# Substitutions in a nanobody directed at a hemerythrin-like protein

The target is a hemerythrin-like domain-containing protein from Alphaproteobacteria.

Target sequence: MREGETELDMVRRHVEEGAQHIAQQRALIVHLRREDLPTSEAEALLVLFEDLQRQHQDHLARIEASGRDGAVEGR

Starting nanobody, numbered sequentially rather than by an antibody scheme: QVQLQESGGGLVQPGGSLRLSCAASGFTFSDYDMYWVRQAPEKGLEWVSTIRSDGGLTYYKDSVKGRFTVSRDNAKNTLYLQMNSLKPEDAAQYYCATVIRFSGQFGLYRGQGTQVTVSS

Predicted starting complex, target first:
């Protein structure tokens, strides 16, 4: 967690970073296919990035729902 | 040279516990997120758990939530996985892993793995 960063800020940053990593990995896979080079390791890493991104997005959704629920309840 | 060495696997009964360790060298351990992944025979690699580089945030595959705990000791360059309430479906070769960017491309680095076997 960076200095001055809330948990919400950190998780939003993780979601943005994850999207960038997935895009870069997909572009690499396209490049490797065009060059008729092996893609299996790049594809395995993409799956890992996608699984982790799902976890980041679920985490963000939980934080945002908790804040909305609290505000809606007025408590 | 990135080096990762897993240990702590073995044979355990269903419901039992194991603690895996991973010794890391050849990179600045404290700067990198660490992963546990596993592979059962004739299956692909399956993500199990992640711990972010500062030891703050942890994430788990749904099927292991509440049973597994990932942790790290940055002073010892060591990653851990405490596995409780083990089930037959947890049997696999377990790897610690990290992702490092070289020359603009991500590489997945893992050790030789340690075998976890769950049988009655």
């Amino acid at each position: 967690m960076r200095e001055g960063e809330t948990e919400l800020d950190m998780v939003r940053r993780h979601v943005e970073e994850g999207a960038q990593h997935i895009a870069q990995q997909r572009a690499l896979i396209v490049h490797l296919r065009r060059e008729d080079l092996p893609t299996s390791e790049a594809e395995a890493l993409l799956v890992l990035f996608e699984d982790l991104q799902r976890q980041h997005q679920d985490h963000l959704a939980r934080i945002e729902a908790s804040g909305r629920d609290g505000a809606v309840e007025g408590r | 040279q990135v080096q990762l060495q897993e240990s702590g696997g073995g044979l355990v009964q269903p419901g039992g516990s194991l603690r895996l360790s991973c010794a890391a060298s050849g990179f600045t351990f404290s700067d990198y997120d660490m992963y546990w992944v596993r592979q059962a025979p004739e299956k692909g690699l399956e993500w199990v758990s992640t711990i972010r580089s500062d030891g703050g945030l942890t994430y788990y595959k749904d099927s292991v939530k509440g049973r597994f705990t990932v942790s790290r000791d940055n002073a010892k360059n060591t990653l851990y996985l405490q596995m409780n309430s083990l089930k037959p479906e947890d049997a696999a070769q377990y790897y610690c892993a990290t992702v490092i960017r070289f020359s603009g491309q991500f590489g997945l680095y893992r050790g030789q793995g340690t075998q976890v076997t769950v049988s009655s």

However plausible, the structures and binding effects described here are computed predictions, not measurements.

## 1. p.Arg52Lys

Following p.Arg52Lys, the nanobody is predicted to bind far more tightly. In CDR2, Arg52 rests against target His14 and hydrogen-bonds to it. Lysine keeps the packing but bonds to target His56 instead, suggesting that its slimmer tip fits better between these histidines. The substitution is carried forward.

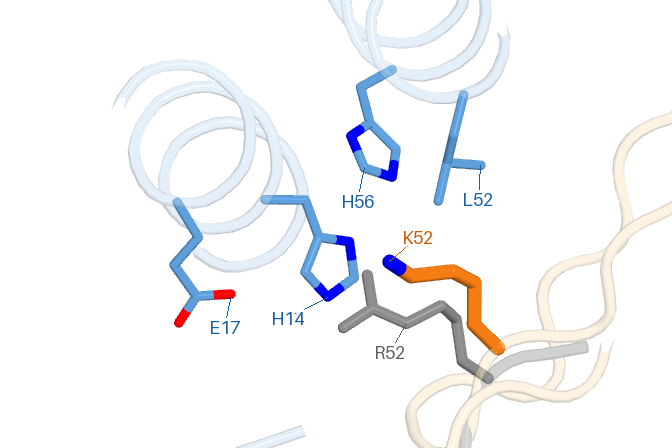
The p.Arg52Lys site, with the old side chain gray, the new one orange, and target His14, Glu17, Leu52 and His56 blue. Dashes in these pictures mark polar contacts in a single prediction; the discussion ignores those that don't recur across predictions.

## 2. p.Asp54Thr, p.Tyr59Val and p.Arg101Leu

In this variant, the binder's modelled hold is far weaker, and the substitutions are discarded. Beforehand, binder Asp54 forms a salt bridge with target Arg13, Tyr59 lies along the target helix from Leu52 to His59, and Arg101 hydrogen-bonds to target Gln24. The variant cannot be placed reliably, and the loss cannot be assigned to any one change.

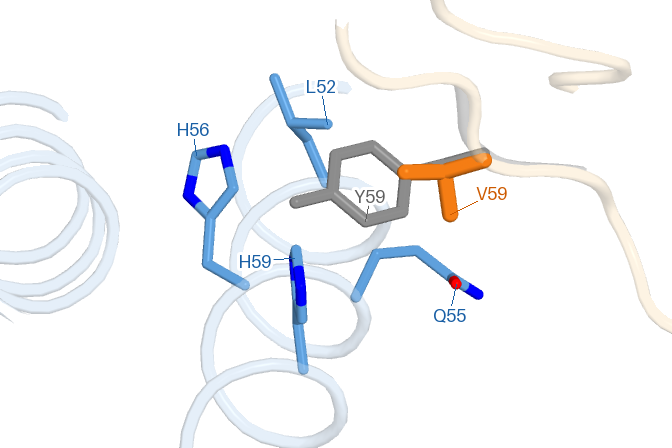
The p.Tyr59Val substitution laid onto the earlier pose, beside target Leu52, Gln55, His56 and His59.

## 3. p.Ser103Arg

With p.Ser103Arg, the computed complex seems about as tightly bound as the best design so far. Neither side chain at this CDR3 position makes lasting contact with the target, which probably explains why the added bulk and charge matter little. Serine stays.

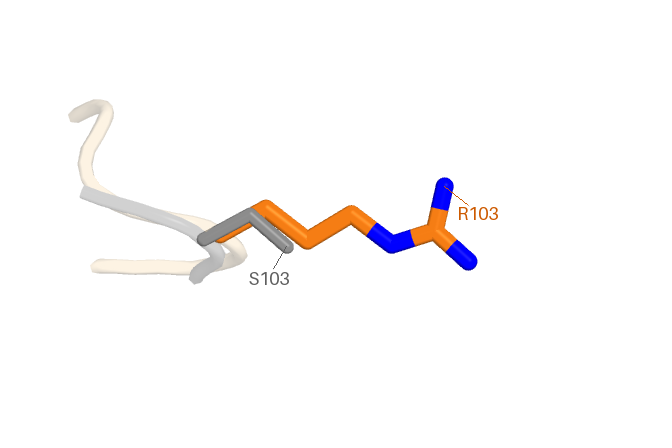
The p.Ser103Arg site, with no target residue near enough to draw.

## 4. p.Tyr35Phe, p.Thr50Asn and p.Leu108Lys

Introducing these substitutions greatly decreases predicted affinity, so none is kept. Binder Tyr35 originally covers target Leu48 and Leu52, Thr50 also meets Leu52, and Leu108 grazes target Leu45 and Leu48. No dependable binding mode emerges for the variant. Polar asparagine and charged lysine may suit this leucine-rich surface poorly, although the missing tyrosine hydroxyl could also contribute.

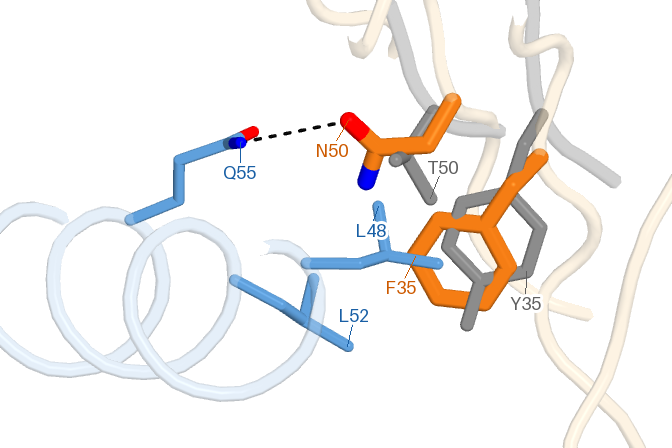
The p.Tyr35Phe and p.Thr50Asn sites with target Leu48, Leu52 and Gln55.

## 5. p.Lys52Gln

The substitution p.Lys52Gln is expected to render the nanobody far less potent at binding. Lysine lies against target His14 and bonds to His56, whereas glutamine leaves the binder's placement uncertain. Glutamine can also donate hydrogen bonds, so lysine's reach or charge may be what matters. Lys52 is retained.

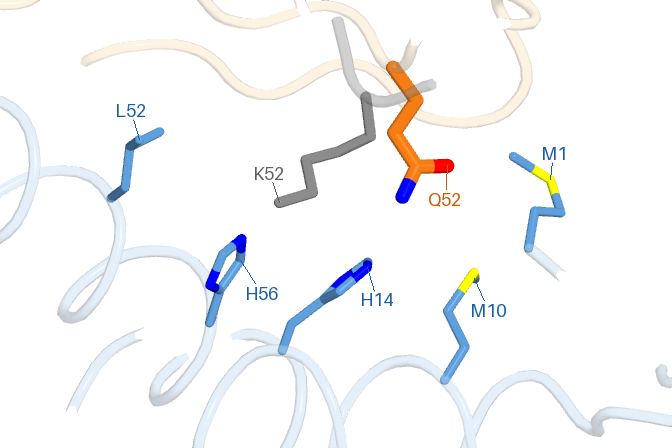
The p.Lys52Gln site among target Met1, Met10, His14, Leu52 and His56.

## 6. p.Thr50Met

Following p.Thr50Met, the nanobody is predicted to bind far less tightly. Both residues touch target Leu52, but the surroundings rearrange. Binder Lys52 loses its bond to target His56, and Tyr59 its packing against target His59. New hydrogen bonds from binder Trp47, Tyr59 and the Tyr60 backbone do not compensate. The longer methionine plausibly displaces its neighbours, and threonine is kept.

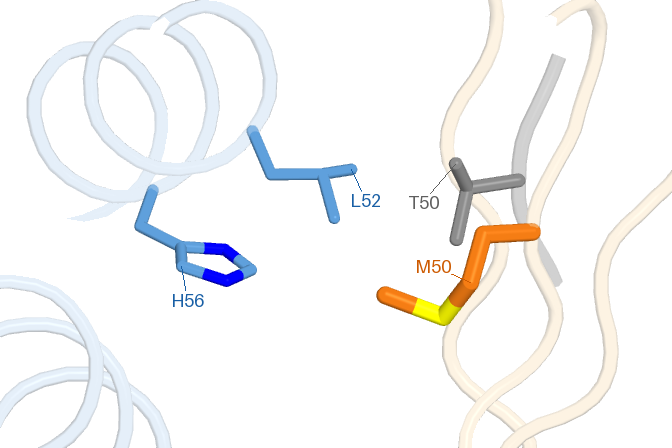
The p.Thr50Met site beside target Leu52 and His56.

## 7. p.Leu57Asn

In the p.Leu57Asn variant, the binder's predicted hold is essentially unchanged. Leucine in CDR2 sits against target Met10 and His59, while asparagine only brushes these and Val11. Elsewhere, binder Lys65 gains a hydrogen bond to target Gln55, and Val99 leaves target Leu45. Close hydrophobic packing at position 57 thus appears dispensable, though leucine stays.

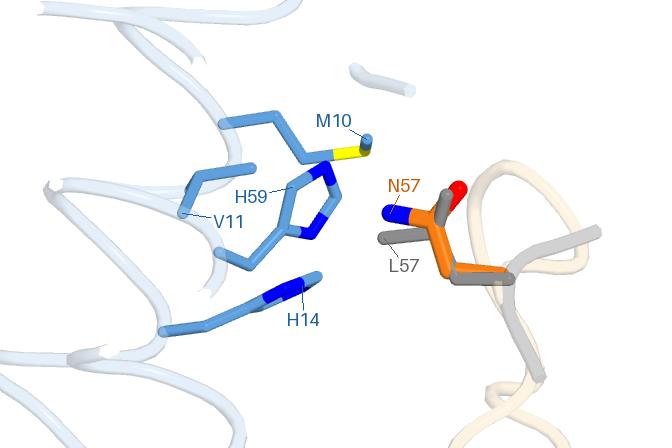
The p.Leu57Asn site with target Met10, Val11, His14 and His59.

## 8. p.Leu108Glu

With p.Leu108Glu, the modelled complex seems far more loosely bound. This CDR3 leucine lightly touches target Leu45 and Leu48, whereas glutamate presses against Leu45. Binder Gln105 also parts from target Leu28, while Phe106 reaches target Gln24. The likely cost is stripping water from a carboxylate beside a nonpolar side chain. Leucine is retained.

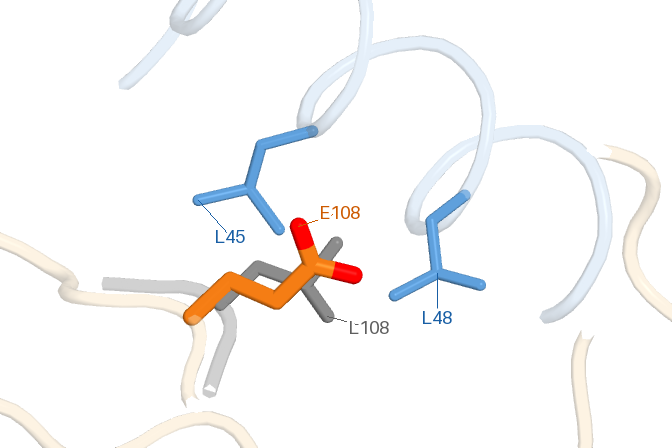
The p.Leu108Glu site beside target Leu45 and Leu48.

## 9. p.Asp54Glu, p.Gly55Arg and p.Leu57Ala

Introducing these CDR2 substitutions sharply decreases computed affinity, and they are dropped. Glu54 keeps the links to target Arg13 and His14 and adds a salt bridge to Arg2, but approaches the like-charged Glu5. Arg55 only skims target Met1, and Ala57 retains target Met10 but loses His59. Binder Tyr35 also leaves target Leu52. Repulsion and lost packing may together outweigh the new contacts.

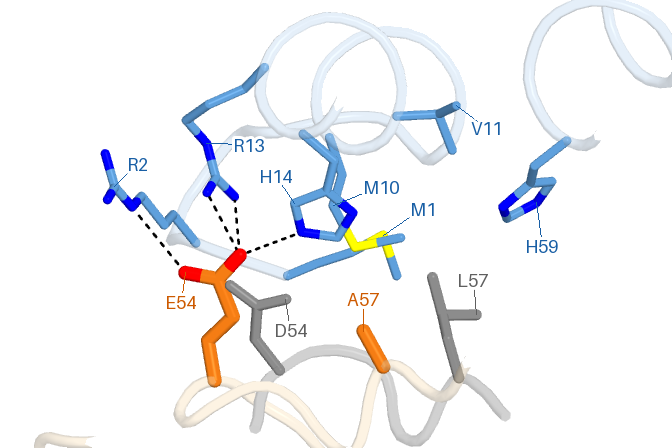
The p.Asp54Glu and p.Leu57Ala sites with target residues including Arg2, Met10, Arg13, His14 and His59.

## 10. p.Tyr59Gln

The substitution p.Tyr59Gln is predicted to make the nanobody a far less potent binder. This CDR2 tyrosine spreads across target Leu52, Gln55, His56 and His59 and hydrogen-bonds to His59. With glutamine, no trustworthy pose is found, probably because a flexible amide cannot replace the broad ring. Tyrosine stays.

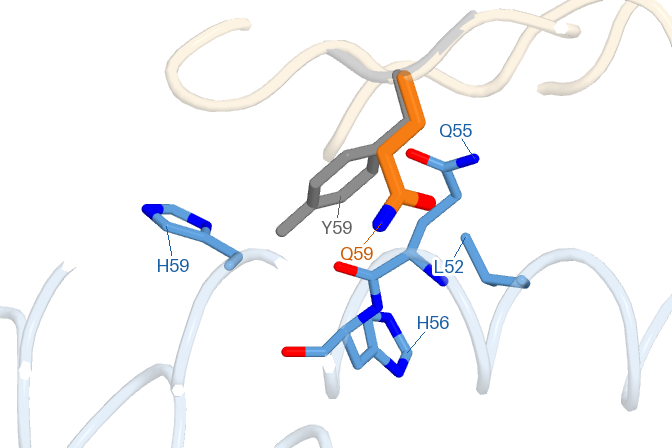
The p.Tyr59Gln substitution laid onto the earlier pose, beside target Leu52, Gln55, His56 and His59.

## 11. p.Lys52Leu, p.Arg101Tyr and p.Phe106Leu

Following these substitutions, the nanobody is expected to bind far less tightly, and none is adopted. Leucine cannot reproduce the bond from Lys52 to target His56, nor the aromatic face that Phe106 offers target His21 and Phe49. The arginine that bonds to target Gln24 also goes. The variant's position is unresolved, and the individual effects cannot be separated.

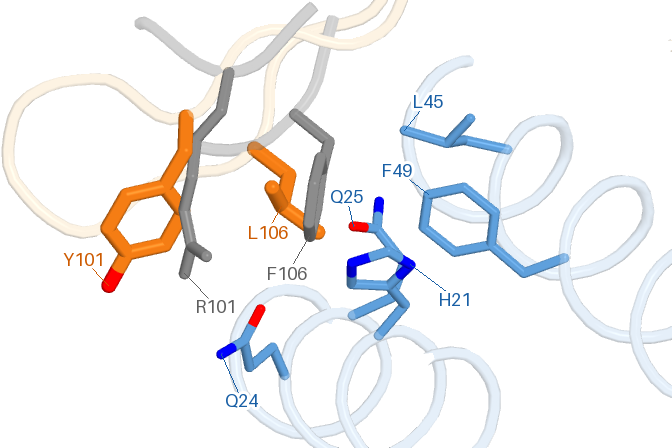
The p.Phe106Leu and p.Arg101Tyr sites with target His21, Gln24, Gln25, Leu45 and Phe49.

## 12. p.Arg101Tyr, p.Phe106Ile and p.Leu108Met

In this CDR3 variant, the binder's modelled hold is weaker. Tyr101 merely grazes target Gln24, where arginine forms a hydrogen bond. Ile106 keeps target His21 and Phe49 and, like Met108, meets target Leu45, which binder Val99 loses. The patch remains covered by hydrophobic residues, so a poorer fit of shapes may contribute. The variant is set aside.

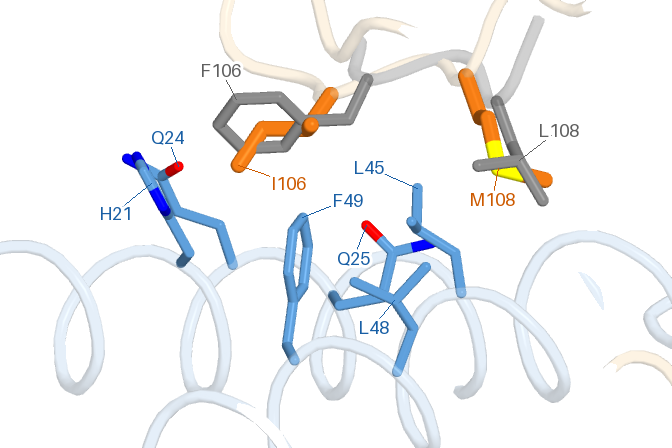
The p.Phe106Ile and p.Leu108Met sites with target residues including His21, Leu45, Leu48 and Phe49.

## 13. p.Thr50His, p.Lys52Glu and p.Asp54Lys

With these substitutions, the predicted complex seems far more loosely bound, and all are rejected. No reliable geometry emerges, but the earlier contacts suggest reasons. Histidine adds bulk beside target Leu52, glutamate reverses the charge near target His14 and His56, and lysine puts a positive charge where aspartate pairs with target Arg13.

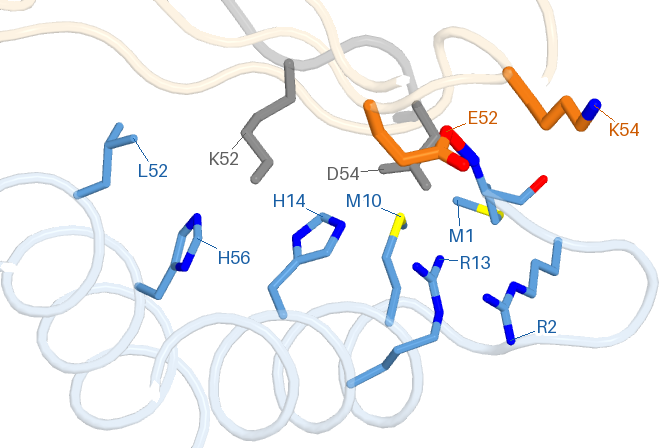
The p.Lys52Glu and p.Asp54Lys sites with target residues including Arg13, His14, Leu52 and His56.

## 14. p.Thr50Val, p.Leu57Arg and p.Arg101Ala

Introducing this combination greatly decreases predicted affinity. Val50 still meets target Leu52, and Arg57 gains a salt bridge to target Glu7 and a hydrogen bond to His59. However, Ala101 gives up target Gln24. As in step 6, binder Lys52 loses its bond to target His56 and Tyr59 its packing against target His59, which hints that these contacts matter more than the new ones. Nothing is carried forward.

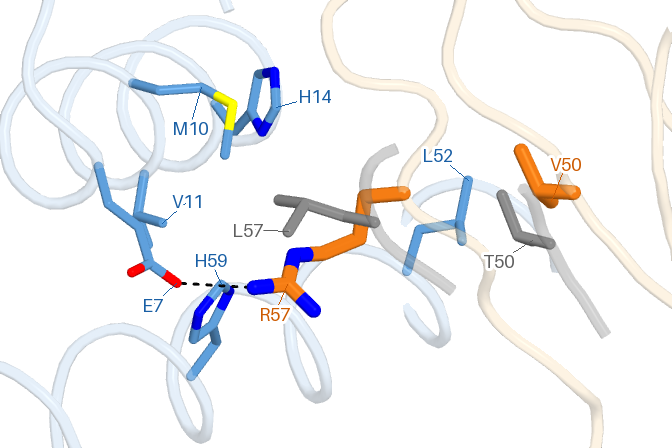
The p.Leu57Arg and p.Thr50Val sites with target residues including Glu7, Met10, Leu52 and His59.

## 15. p.Asp54Leu

The substitution p.Asp54Leu is expected to leave the nanobody far less potent at binding. Aspartate touches target Met1, pairs with Arg13 and hydrogen-bonds to His14. Leucine is similarly branched but can make neither polar interaction, which probably explains why the variant has no well-defined placement. Aspartate is retained.

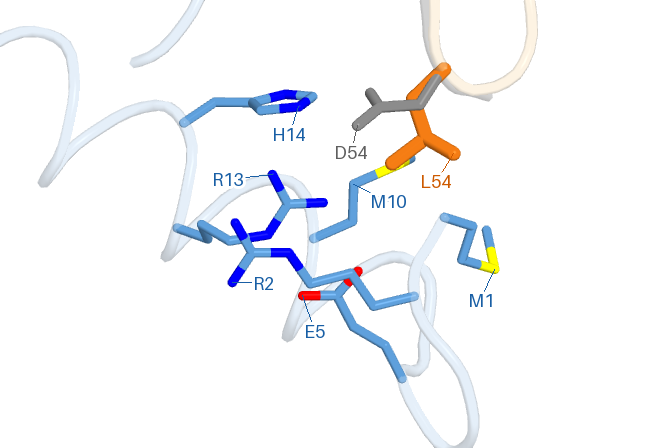
The p.Asp54Leu substitution laid onto the earlier pose, near target residues including Met1, Arg13 and His14.

## 16. p.Gly55Arg, p.Thr58Gln and p.Arg101Ile

Following these substitutions, the nanobody is predicted to bind about as tightly as the best design so far. Arg55 settles against target Met1 and Met10, which glycine scarcely reaches, and bonds to the target's Glu5 backbone. Binder position 58 makes no steady contact either way, and Ile101 loses the bond to target Gln24. Gains and losses may cancel, or each may be small. None is kept.

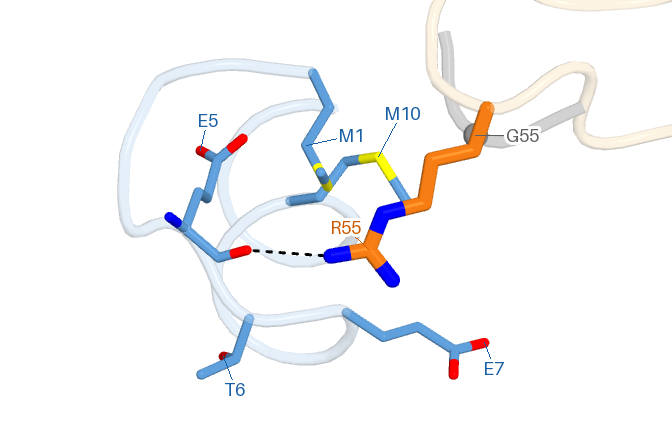
The p.Gly55Arg site with target Met1, Glu5, Thr6, Glu7 and Met10.

## 17. p.Ser53Ala, p.Phe102Glu and p.Gln105Ile

In this variant, the binder's computed hold is stronger, and all the substitutions are carried forward. Binder positions 53 and 102 have no persistent target contact before or after, and Ile105 touches target Leu28 more lightly than glutamine does. The contacts do not explain the gain, and no single substitution can be credited.

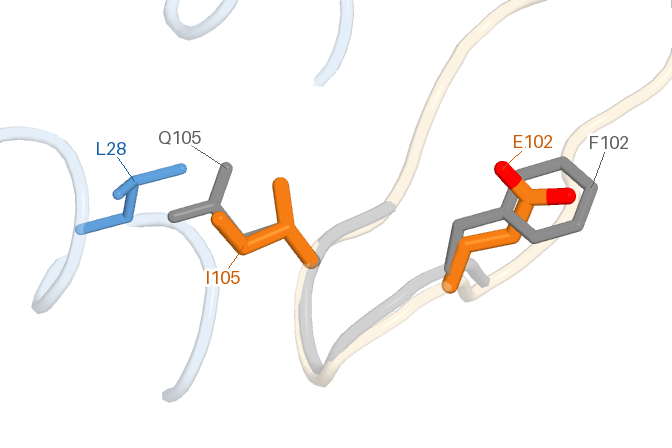
The p.Gln105Ile and p.Phe102Glu sites with target Leu28.

## 18. p.Leu57Ala, p.Ile105Leu and p.Leu108Asn

With these substitutions, the modelled complex seems far more loosely bound, so they are discarded. Ala57 loses target His59, Leu105 leaves target Leu28, and Asn108 stays against target Leu45 while bonding to Gln25. The whole binder shifts, costing it the packing of Tyr35 against target Leu52 and of Phe106 against target His21, as well as the Lys52 bond to target His56. This wider disruption probably underlies the loss.

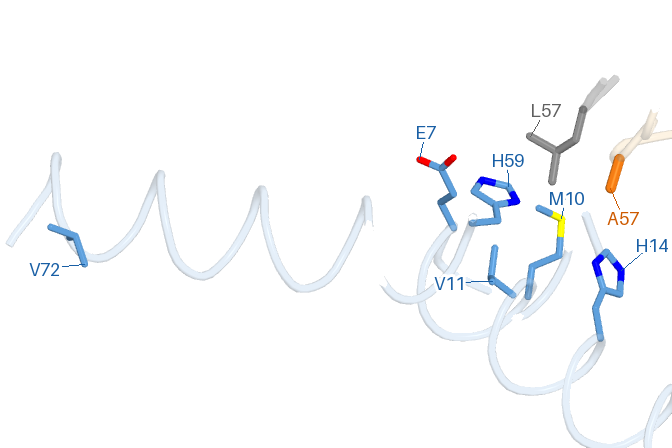
The p.Leu57Ala site with target residues including Met10, His14 and His59.

## The resulting design and what the target favors

The best design overall carries p.Arg52Lys, p.Ser53Ala, p.Phe102Glu and p.Gln105Ile, and is predicted to bind far more tightly than the starting nanobody.

Final sequence: QVQLQESGGGLVQPGGSLRLSCAASGFTFSDYDMYWVRQAPEKGLEWVSTIKADGGLTYYKDSVKGRFTVSRDNAKNTLYLQMNSLKPEDAAQYYCATVIRESGIFGLYRGQGTQVTVSS

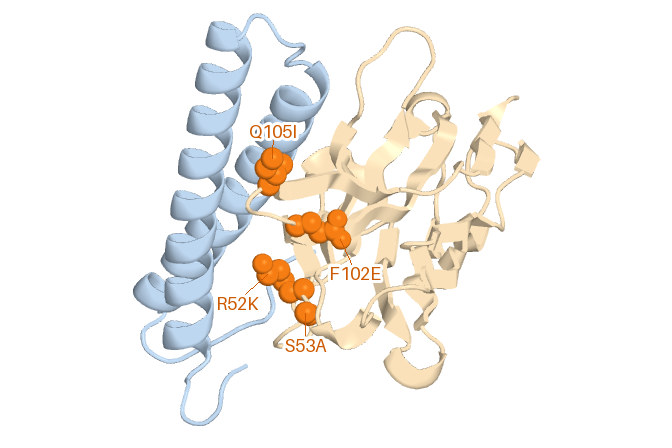
The final complex, with the target pale blue, the binder pale orange and side chains that differ from the start as orange spheres.

The predictions favor a closely matched CDR2: lysine at 52 between target His14 and His56, aspartate at 54 facing target Arg13, tyrosine at 59 along the target helix bearing His56 and His59, and compact threonine at 50 against target Leu52. Single substitutions support each preference.

They also favor largely nonpolar cover for target Leu45, Leu48, Phe49 and Leu52, supplied by binder Tyr35, Trp47, Val99, Phe106 and Leu108, although only the last is tested alone. Binder position 57 tolerates asparagine, 103 tolerates arginine, and Arg101 is replaceable in at least one combination. Ala53, Glu102 and Ile105 are favored as a set.

The predictions argue against bulk at binder position 50, removing the charge at 52 or 54, losing the ring at 59 and placing an acid at 108. They likewise disfavor new salt bridges at the rim that come at the expense of central contacts.